# Minibinder design against a bacterial NYN domain-containing protein

Target, the NYN domain-containing protein: MRILVDGYNIIRRIPELSVLDRSDMENGREYLIEELSGYRSGKGHAIAVVFDGAGSCHLDNRSCRVKGVTVIYSRQGRSADDVIAALCSEGKADLLITADRELCRRAENAGVPAAAPELFWRKIEEEKFRRMKGLEPEDEDFPSRGYGQKLKRKARKVKNLLSRL

Starting binder: SPTLKELIREFVELISKVRRLIMYLAELEDSENNEKFKEIRKALDEALEEAGEILDKVPPSEQKEKIKEIMERVVRAAQ

Computed backbone of the complex, before any changes:
Amino acid sequence: MRILVDGYNIIRRIPELSVLDRSDMENGREYLIEELSGYRSGKGHAIAVVFDGAGSCHLDNRSCRVKGVTVIYSRQGRSADDVIAALCSEGKADLLITADRELCRRAENAGVPAAAPELFWRKIEEEKFRRMKGLEPEDEDFPSRGYGQKLKRKARKVKNLLSRL
Amino acid sequence: SPTLKELIREFVELISKVRRLIMYLAELEDSENNEKFKEIRKALDEALEEAGEILDKVPPSEQKEKIKEIMERVVRAAQ
């Protein structure tokens, strides 16, 4: 699954990331990238994270790979939101991680569901716990039973994507 | 500063360990395995003590107040 992460949005929303970022902006980004790297390797996801501003990357849109994570810095004159929306419109993402409601709407209009940073961070922490115990990752079967299941196909699709996190 | 950066990084890593130990205790709560429960509780208490020692080294600041809030939340969850 291709996961696109709104970098500073998740850093602001997760208390541990926020306090790291306030101590040193590089500290917050480095910790986030390390956590994403460990999570993706265990789950087989492709993860890209987008930040505002000038980066040290040497590609167009200043993109580089760091420990298997694609790190994208927006160019001068472009916001991270605009880069994310463009990637969603180009069919480059299956799931967007952000709490920015306007960005969520833009992604959904391009056919890309969004999930809250807090939910995603919980999934990362749960995976670290399973590794600590030596348990293999599991597909959680989330039976969708009850009334209106056909009428909620979009909600079921999002729920299935989240269970695969 | 590199020193403050390192202290906060150490604190966050300990908090992540504490959260995993709390999950472990929650899985053991209906267990009659008292020895494993005691072992994990001891590890949790030691990690919390170590996190508190790091917190004491952080100079007074808005950052220290945020770290205190994080610490208070995990201590409450560990009850």

All structures and binding effects described here are computed, with none measured.

## Helix 1 and the target's E16

Applied to the starting binder, V12D with R20Y is predicted to be highly detrimental to binding. The binder's V12 lies against the target's E16, L20 and Y31, and its R20 against K128, F129 and M132. The mutant cannot be placed reliably, so its contacts are unknown. Burying a carboxylate beside the target's E16 is a plausible cause, though the changes are not separated.

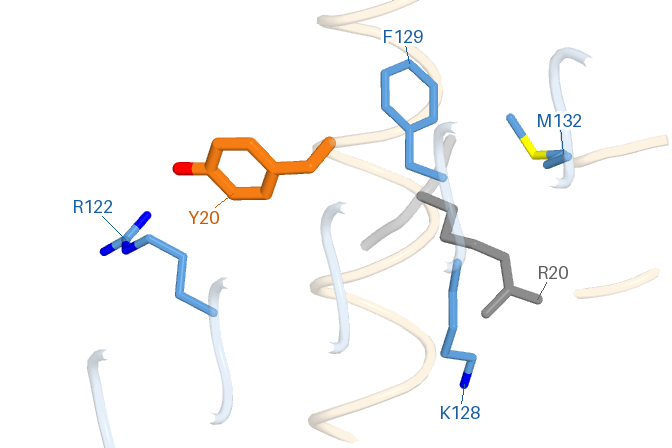
R20Y near the target's R122, K128, F129 and M132, with the mutant laid onto the earlier pose, the old side chain gray, the new one orange and target residues blue. In every panel, a dashed line is a polar contact in that particular model; a bond that most other predictions lack is treated as absent in the text.

Consider R19P, R20M and E62Q. Relative to the baseline, still the starting binder, predicted affinity falls sharply. The binder's M20 keeps the arginine's neighbors, but P19 loses the salt bridge to the target's E16, Q62 loses the one to R22, and the pose shifts. Proline may also distort helix 1, since it cannot donate a backbone hydrogen bond.

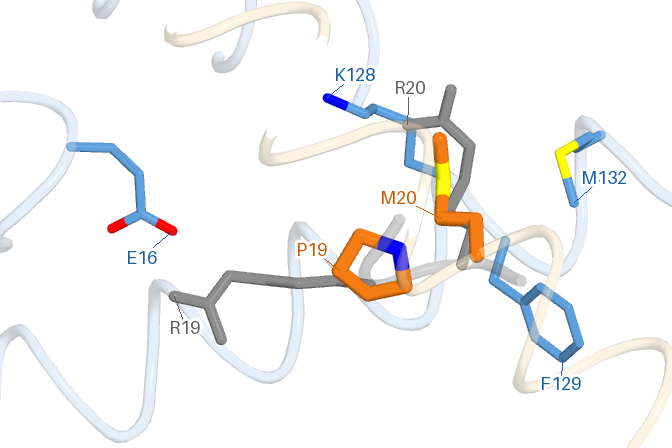
R20M and R19P with the target's E16, K128, F129 and M132.

Modelled engagement of the target by the R19K, E29K, Q63I mutant intensifies. The binder's K19 pairs with both E16 and E125 of the target, where arginine paired only with E16. In a shifted pose, the binder's R41 also reaches E125. On the binder, I63 gives up glutamine's contacts with the target's R22 and S23, and loop position 29 has no lasting contact before or after. Better charge pairing may explain the gain. This mutant becomes the baseline.

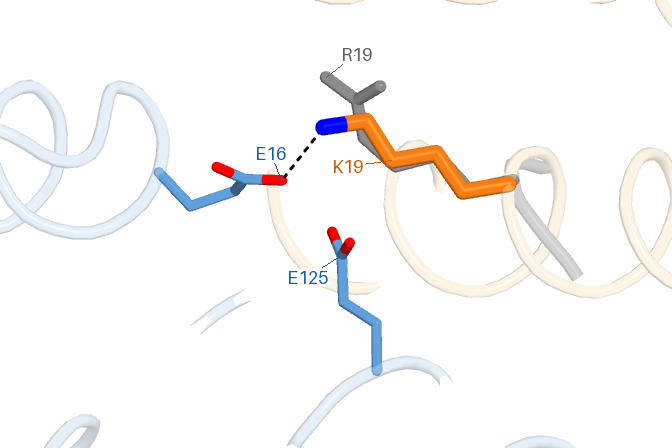
R19K with the target's E16 and E125.

## The ends of helix 1 and the face of helix 2

In the R9Q, E27D mutant, the computed bond with the target is about as strong as in the baseline. The binder's R9 lies along the target's L20 and Y31 and pairs with E34, whereas Q9 hydrogen-bonds to N27 instead. The binder's shorter D27 leaves the target's F129 but still pairs with K133. The new hydrogen bond may offset some of the losses. The baseline stays.

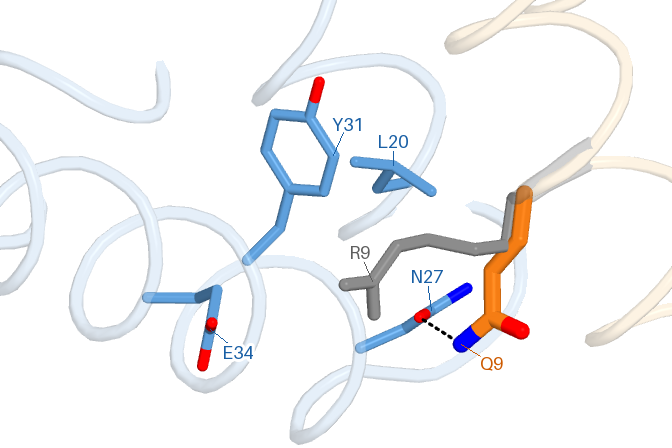
R9Q with the target's L20, N27, Y31 and E34.

Applied to the baseline, G52W with D56Q is predicted to harm binding greatly. In helix 2, G52 sits close enough for a backbone hydrogen bond with the target's R22, and D56 forms a salt bridge with the same arginine. Both go in the mutant. W52 presses against the target's V19, R22 and S23, while the binder's I8 loses L20 and S23, suggesting that the large ring props the surfaces apart.

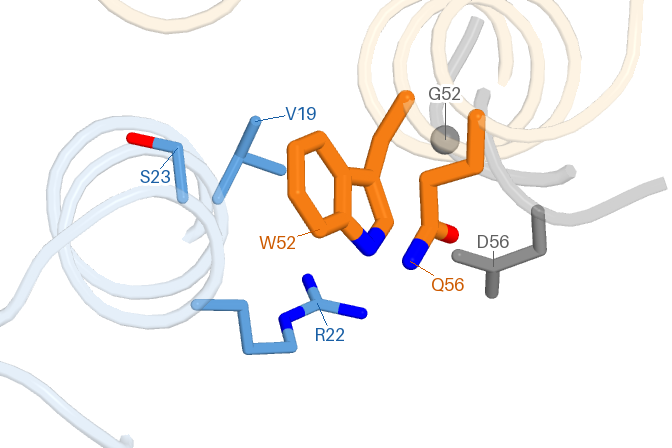
G52W and D56Q with the target's V19, R22 and S23, the old binder laid onto the new pose.

Consider Y24F, E27I and L55A. Expected affinity drops far below the baseline. The binder's F24 and I27 both still touch the target's F129, but isoleucine cannot pair with K133. In helix 2, A55 retains the target's S23 and no longer reaches R22. Lost charge pairing and thinner packing could both contribute.

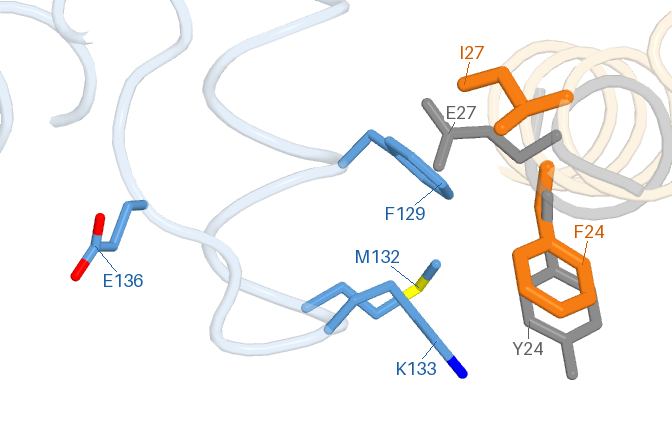
E27I and Y24F with the target's F129, M132, K133 and E136.

Predicted engagement by the K5Q, E27D, D56Q mutant persists essentially unchanged, and the baseline stays. The binder's K5 touches the target's D24 and N27 and pairs with E30, while Q5 hydrogen-bonds to D24. The binder's D27 keeps the target's F129 and K133, and Q56 rests against R22 without a salt bridge. Neither charge at binder positions 5 and 56 seems essential, which points to the tryptophan as the likelier problem in G52W, D56Q.

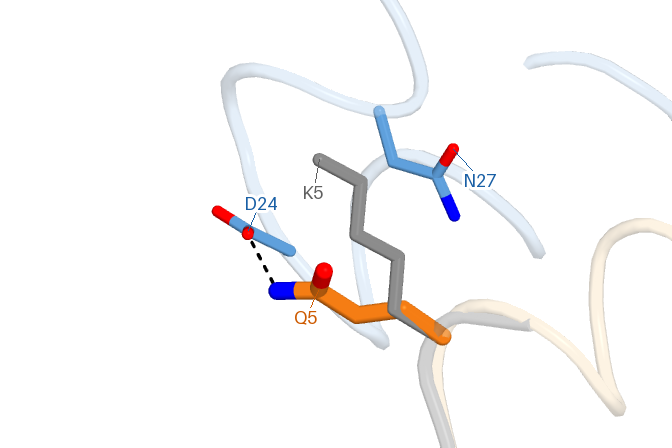
K5Q with the target's D24 and N27, the old binder laid onto the new pose.

In the K5H, E27N, L48I mutant, the modelled bond is much weaker than in the baseline. The binder's H5 keeps only a backbone hydrogen bond with the target's N27. At binder position 27, asparagine touches the target's F129 but loses K133, and in helix 2, I48 retains the target's P15 and E16 but loses V19. The contrast with E27D suggests that charge matters at position 27, although the other changes could be responsible.

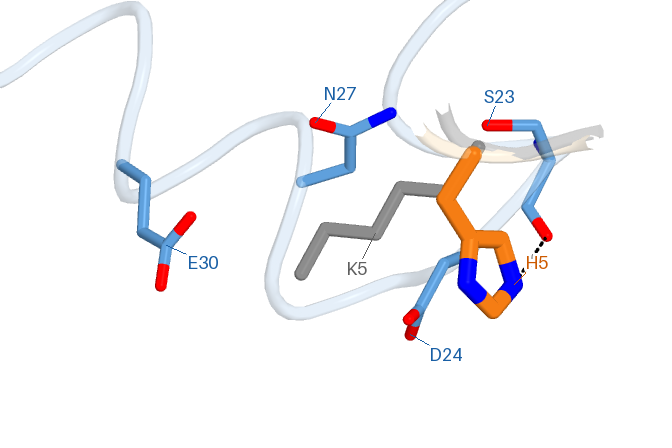
K5H with the target's S23, D24, N27 and E30.

## Around the target's E16, V19 and L20

Applied together, K19L, L48H and A51L are predicted to be detrimental to binding. The binder's L19 only grazes the target's E16, giving up lysine's salt bridges to E16 and E125. H48 loses leucine's contacts with the target's P15, E16 and V19, and L51 loses even alanine's faint contact with V19. A greasy residue beside acids and a polar one beside a nonpolar patch both look like poor matches.

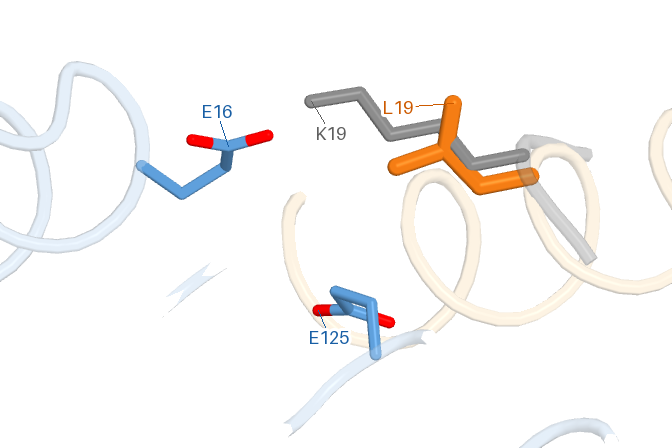
K19L with the target's E16 and E125.

Consider V12L with D56L. Computed affinity is greatly lowered. The binder's L12 touches the same target residues as valine, E16, L20 and Y31, but its neighbor I8 loses V19 and S23. L56 meets the target's R22 without a salt bridge, a loss already tolerated in one mutant. Crowding at position 12 is therefore a reasonable inference, though unproven.

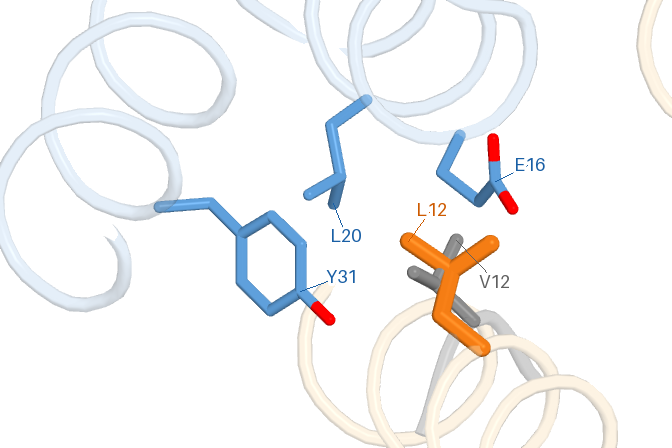
V12L with the target's E16, L20 and Y31.

Predicted engagement by the K5V, I8V mutant strengthens. The binder's V5 gives up the salt bridge to the target's E30 and lies against S23, D24 and N27, while V8 keeps isoleucine's contacts with V19, L20 and S23. Elsewhere, the binder's S16, Y24 and E62 gain contacts with the target's K128, M132 and R22 respectively, though R41 loses R122 and E125. The smaller side chains may let helix 1 settle better. Both changes enter the baseline.

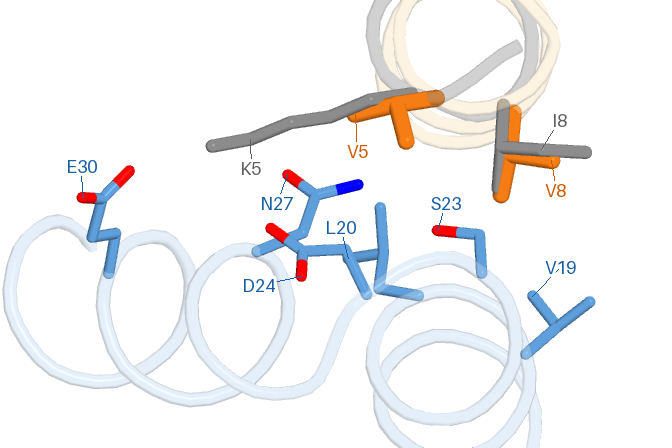
K5V and I8V with the target's V19, L20, S23, D24, N27 and E30.

## Binder positions 5 and 20

In the V5R, R20L mutant, the expected bond is weaker than in the new baseline. The binder's R5 forms salt bridges with the target's D24 and E30 but leaves S23, and E62 and I63 in helix 3 both lose the target's R22. The binder's L20 keeps arginine's contacts with the target's K128, F129 and M132. Added salt bridges do not guarantee a predicted gain.

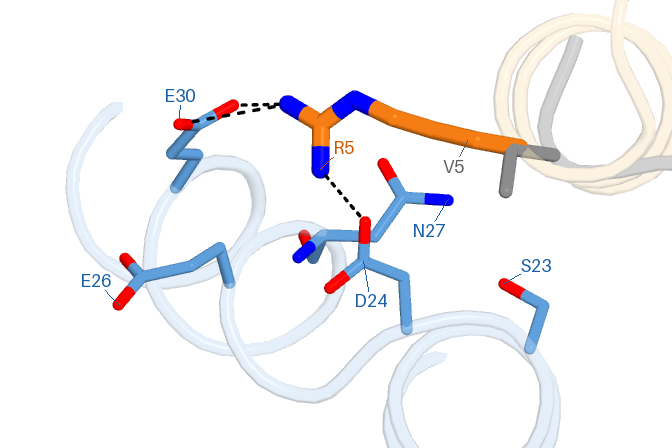
V5R with the target's S23, D24, E26, N27 and E30.

Applied to the baseline, R20L with F37Y is predicted to be roughly neutral for binding, and neither is kept. Leucine again preserves the contacts of binder position 20 and removes a positive charge next to the target's K128, with no net benefit. Binder position 37 has no lasting target contact either way, and R9 loses its pairing with the target's E34. Since R20L is tolerated here, V5R probably accounts for the previous loss.

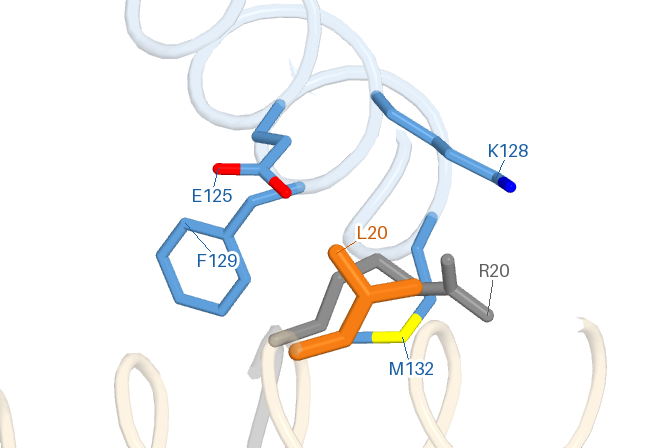
R20L with the target's E125, K128, F129 and M132.

## Helix 3 and the binder's outer positions

Consider S16A with I70T. Predicted affinity is lowered by a wide margin. The binder's A16 cannot make serine's hydrogen bond to the target's K128 and merely brushes Y31. In helix 3, the smaller, polar T70 hardly reaches the target's P15, which isoleucine covers. Either loss could matter.

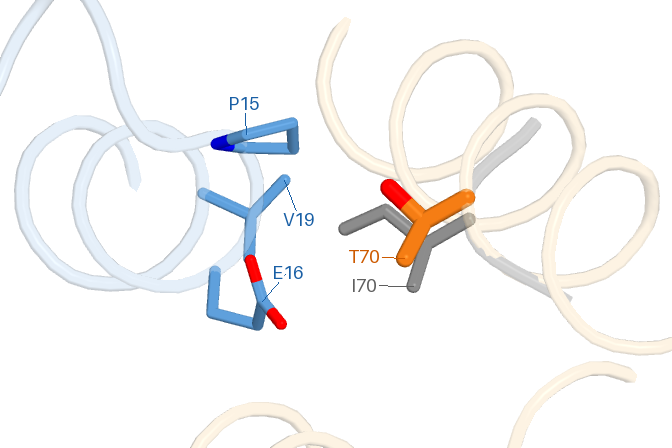
I70T with the target's P15, E16 and V19.

Modelled engagement by the N34Y, E69A, M71L mutant wanes steeply. None of these binder positions holds a contact with the target before or after, so direct contacts do not explain the result. The pose shifts, and the binder's V5, S16 and Y24 lose the target's S23, K128 and M132 respectively, perhaps because the helices fit together differently.

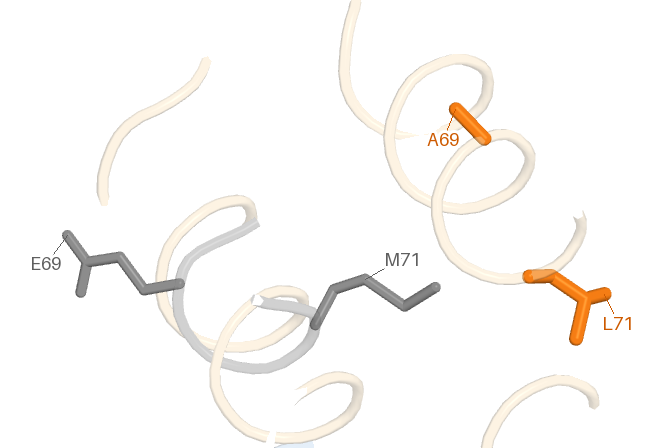
M71L and E69A, with the old binder laid onto the new pose and no target residue close enough to draw.

## Along the target's F129 and Y31

In the L21I, M23S mutant, the computed bond is far weaker than in the baseline. The binder's M23 spans the target's E125, E126 and F129, whereas serine reaches only F129. Nearby, the binder's R20 loses the target's F129 and Y24 loses M132. Methionine's length probably helps fill this patch, although L21I, which has no lasting target contact, could affect the fold.

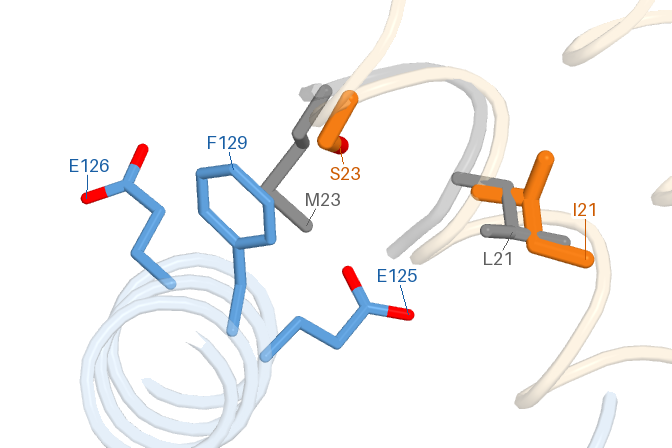
M23S and L21I with the target's E125, E126 and F129.

Applied to the baseline, R9N with V12S is predicted to be severely detrimental to binding. The binder's R9 and V12 together cover the target's L20 and Y31, and with short polar replacements no reliable pose emerges. Because R9Q was tolerated earlier, losing valine's nonpolar surface is the likelier cause.

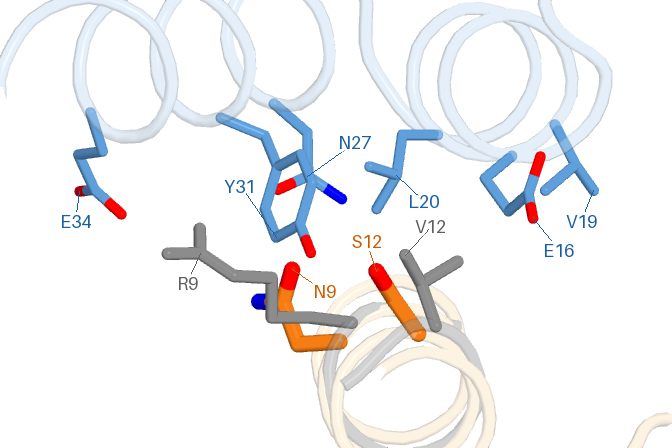
R9N and V12S with the target's E16, V19, L20, N27, Y31 and E34, the mutant laid onto the earlier pose.

## What the target wants

The best design carries K5V, I8V, R19K, E29K and Q63I. It is predicted to bind far better than the starting binder, with a confidently modelled interface.

Final binder: SPTLVELVREFVELISKVKRLIMYLAELKDSENNEKFKEIRKALDEALEEAGEILDKVPPSEIKEKIKEIMERVVRAAQ

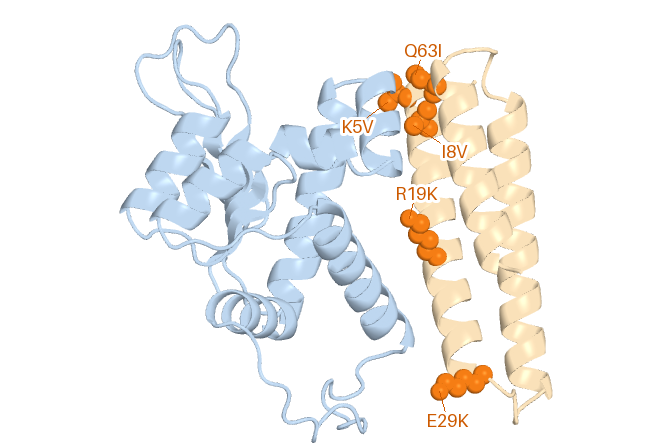
The final complex, with the target pale blue, the binder pale orange and side chains that differ from the start as orange spheres.

The predictions favor an interface carried by helix 1, with compact nonpolar side chains at binder positions 5, 8 and 12 against the target's V19 to N27 stretch and Y31. Valine at 12 looks especially important, since every mutant with an acidic, polar or larger residue there fares much worse, although each carries another change.

Further along, they favor lysine at binder position 19 between the target's E16 and E125, a hydrogen-bonding serine at 16 near K128, and an acid at 27 facing K133. The target's F129 and M132 suit long or aromatic side chains at 20, 23 and 24, with no apparent need for charge at 20. In helix 3, E62 pairs with the target's R22, while I63, I67 and I70 cover S23, V19 and P15.

The predictions argue against proline within helix 1, bulk at binder position 52, trimming M23 or I70, and adding arginine at 5 for its salt bridges. Positions away from the interface also need care, because changing them can move the whole pose.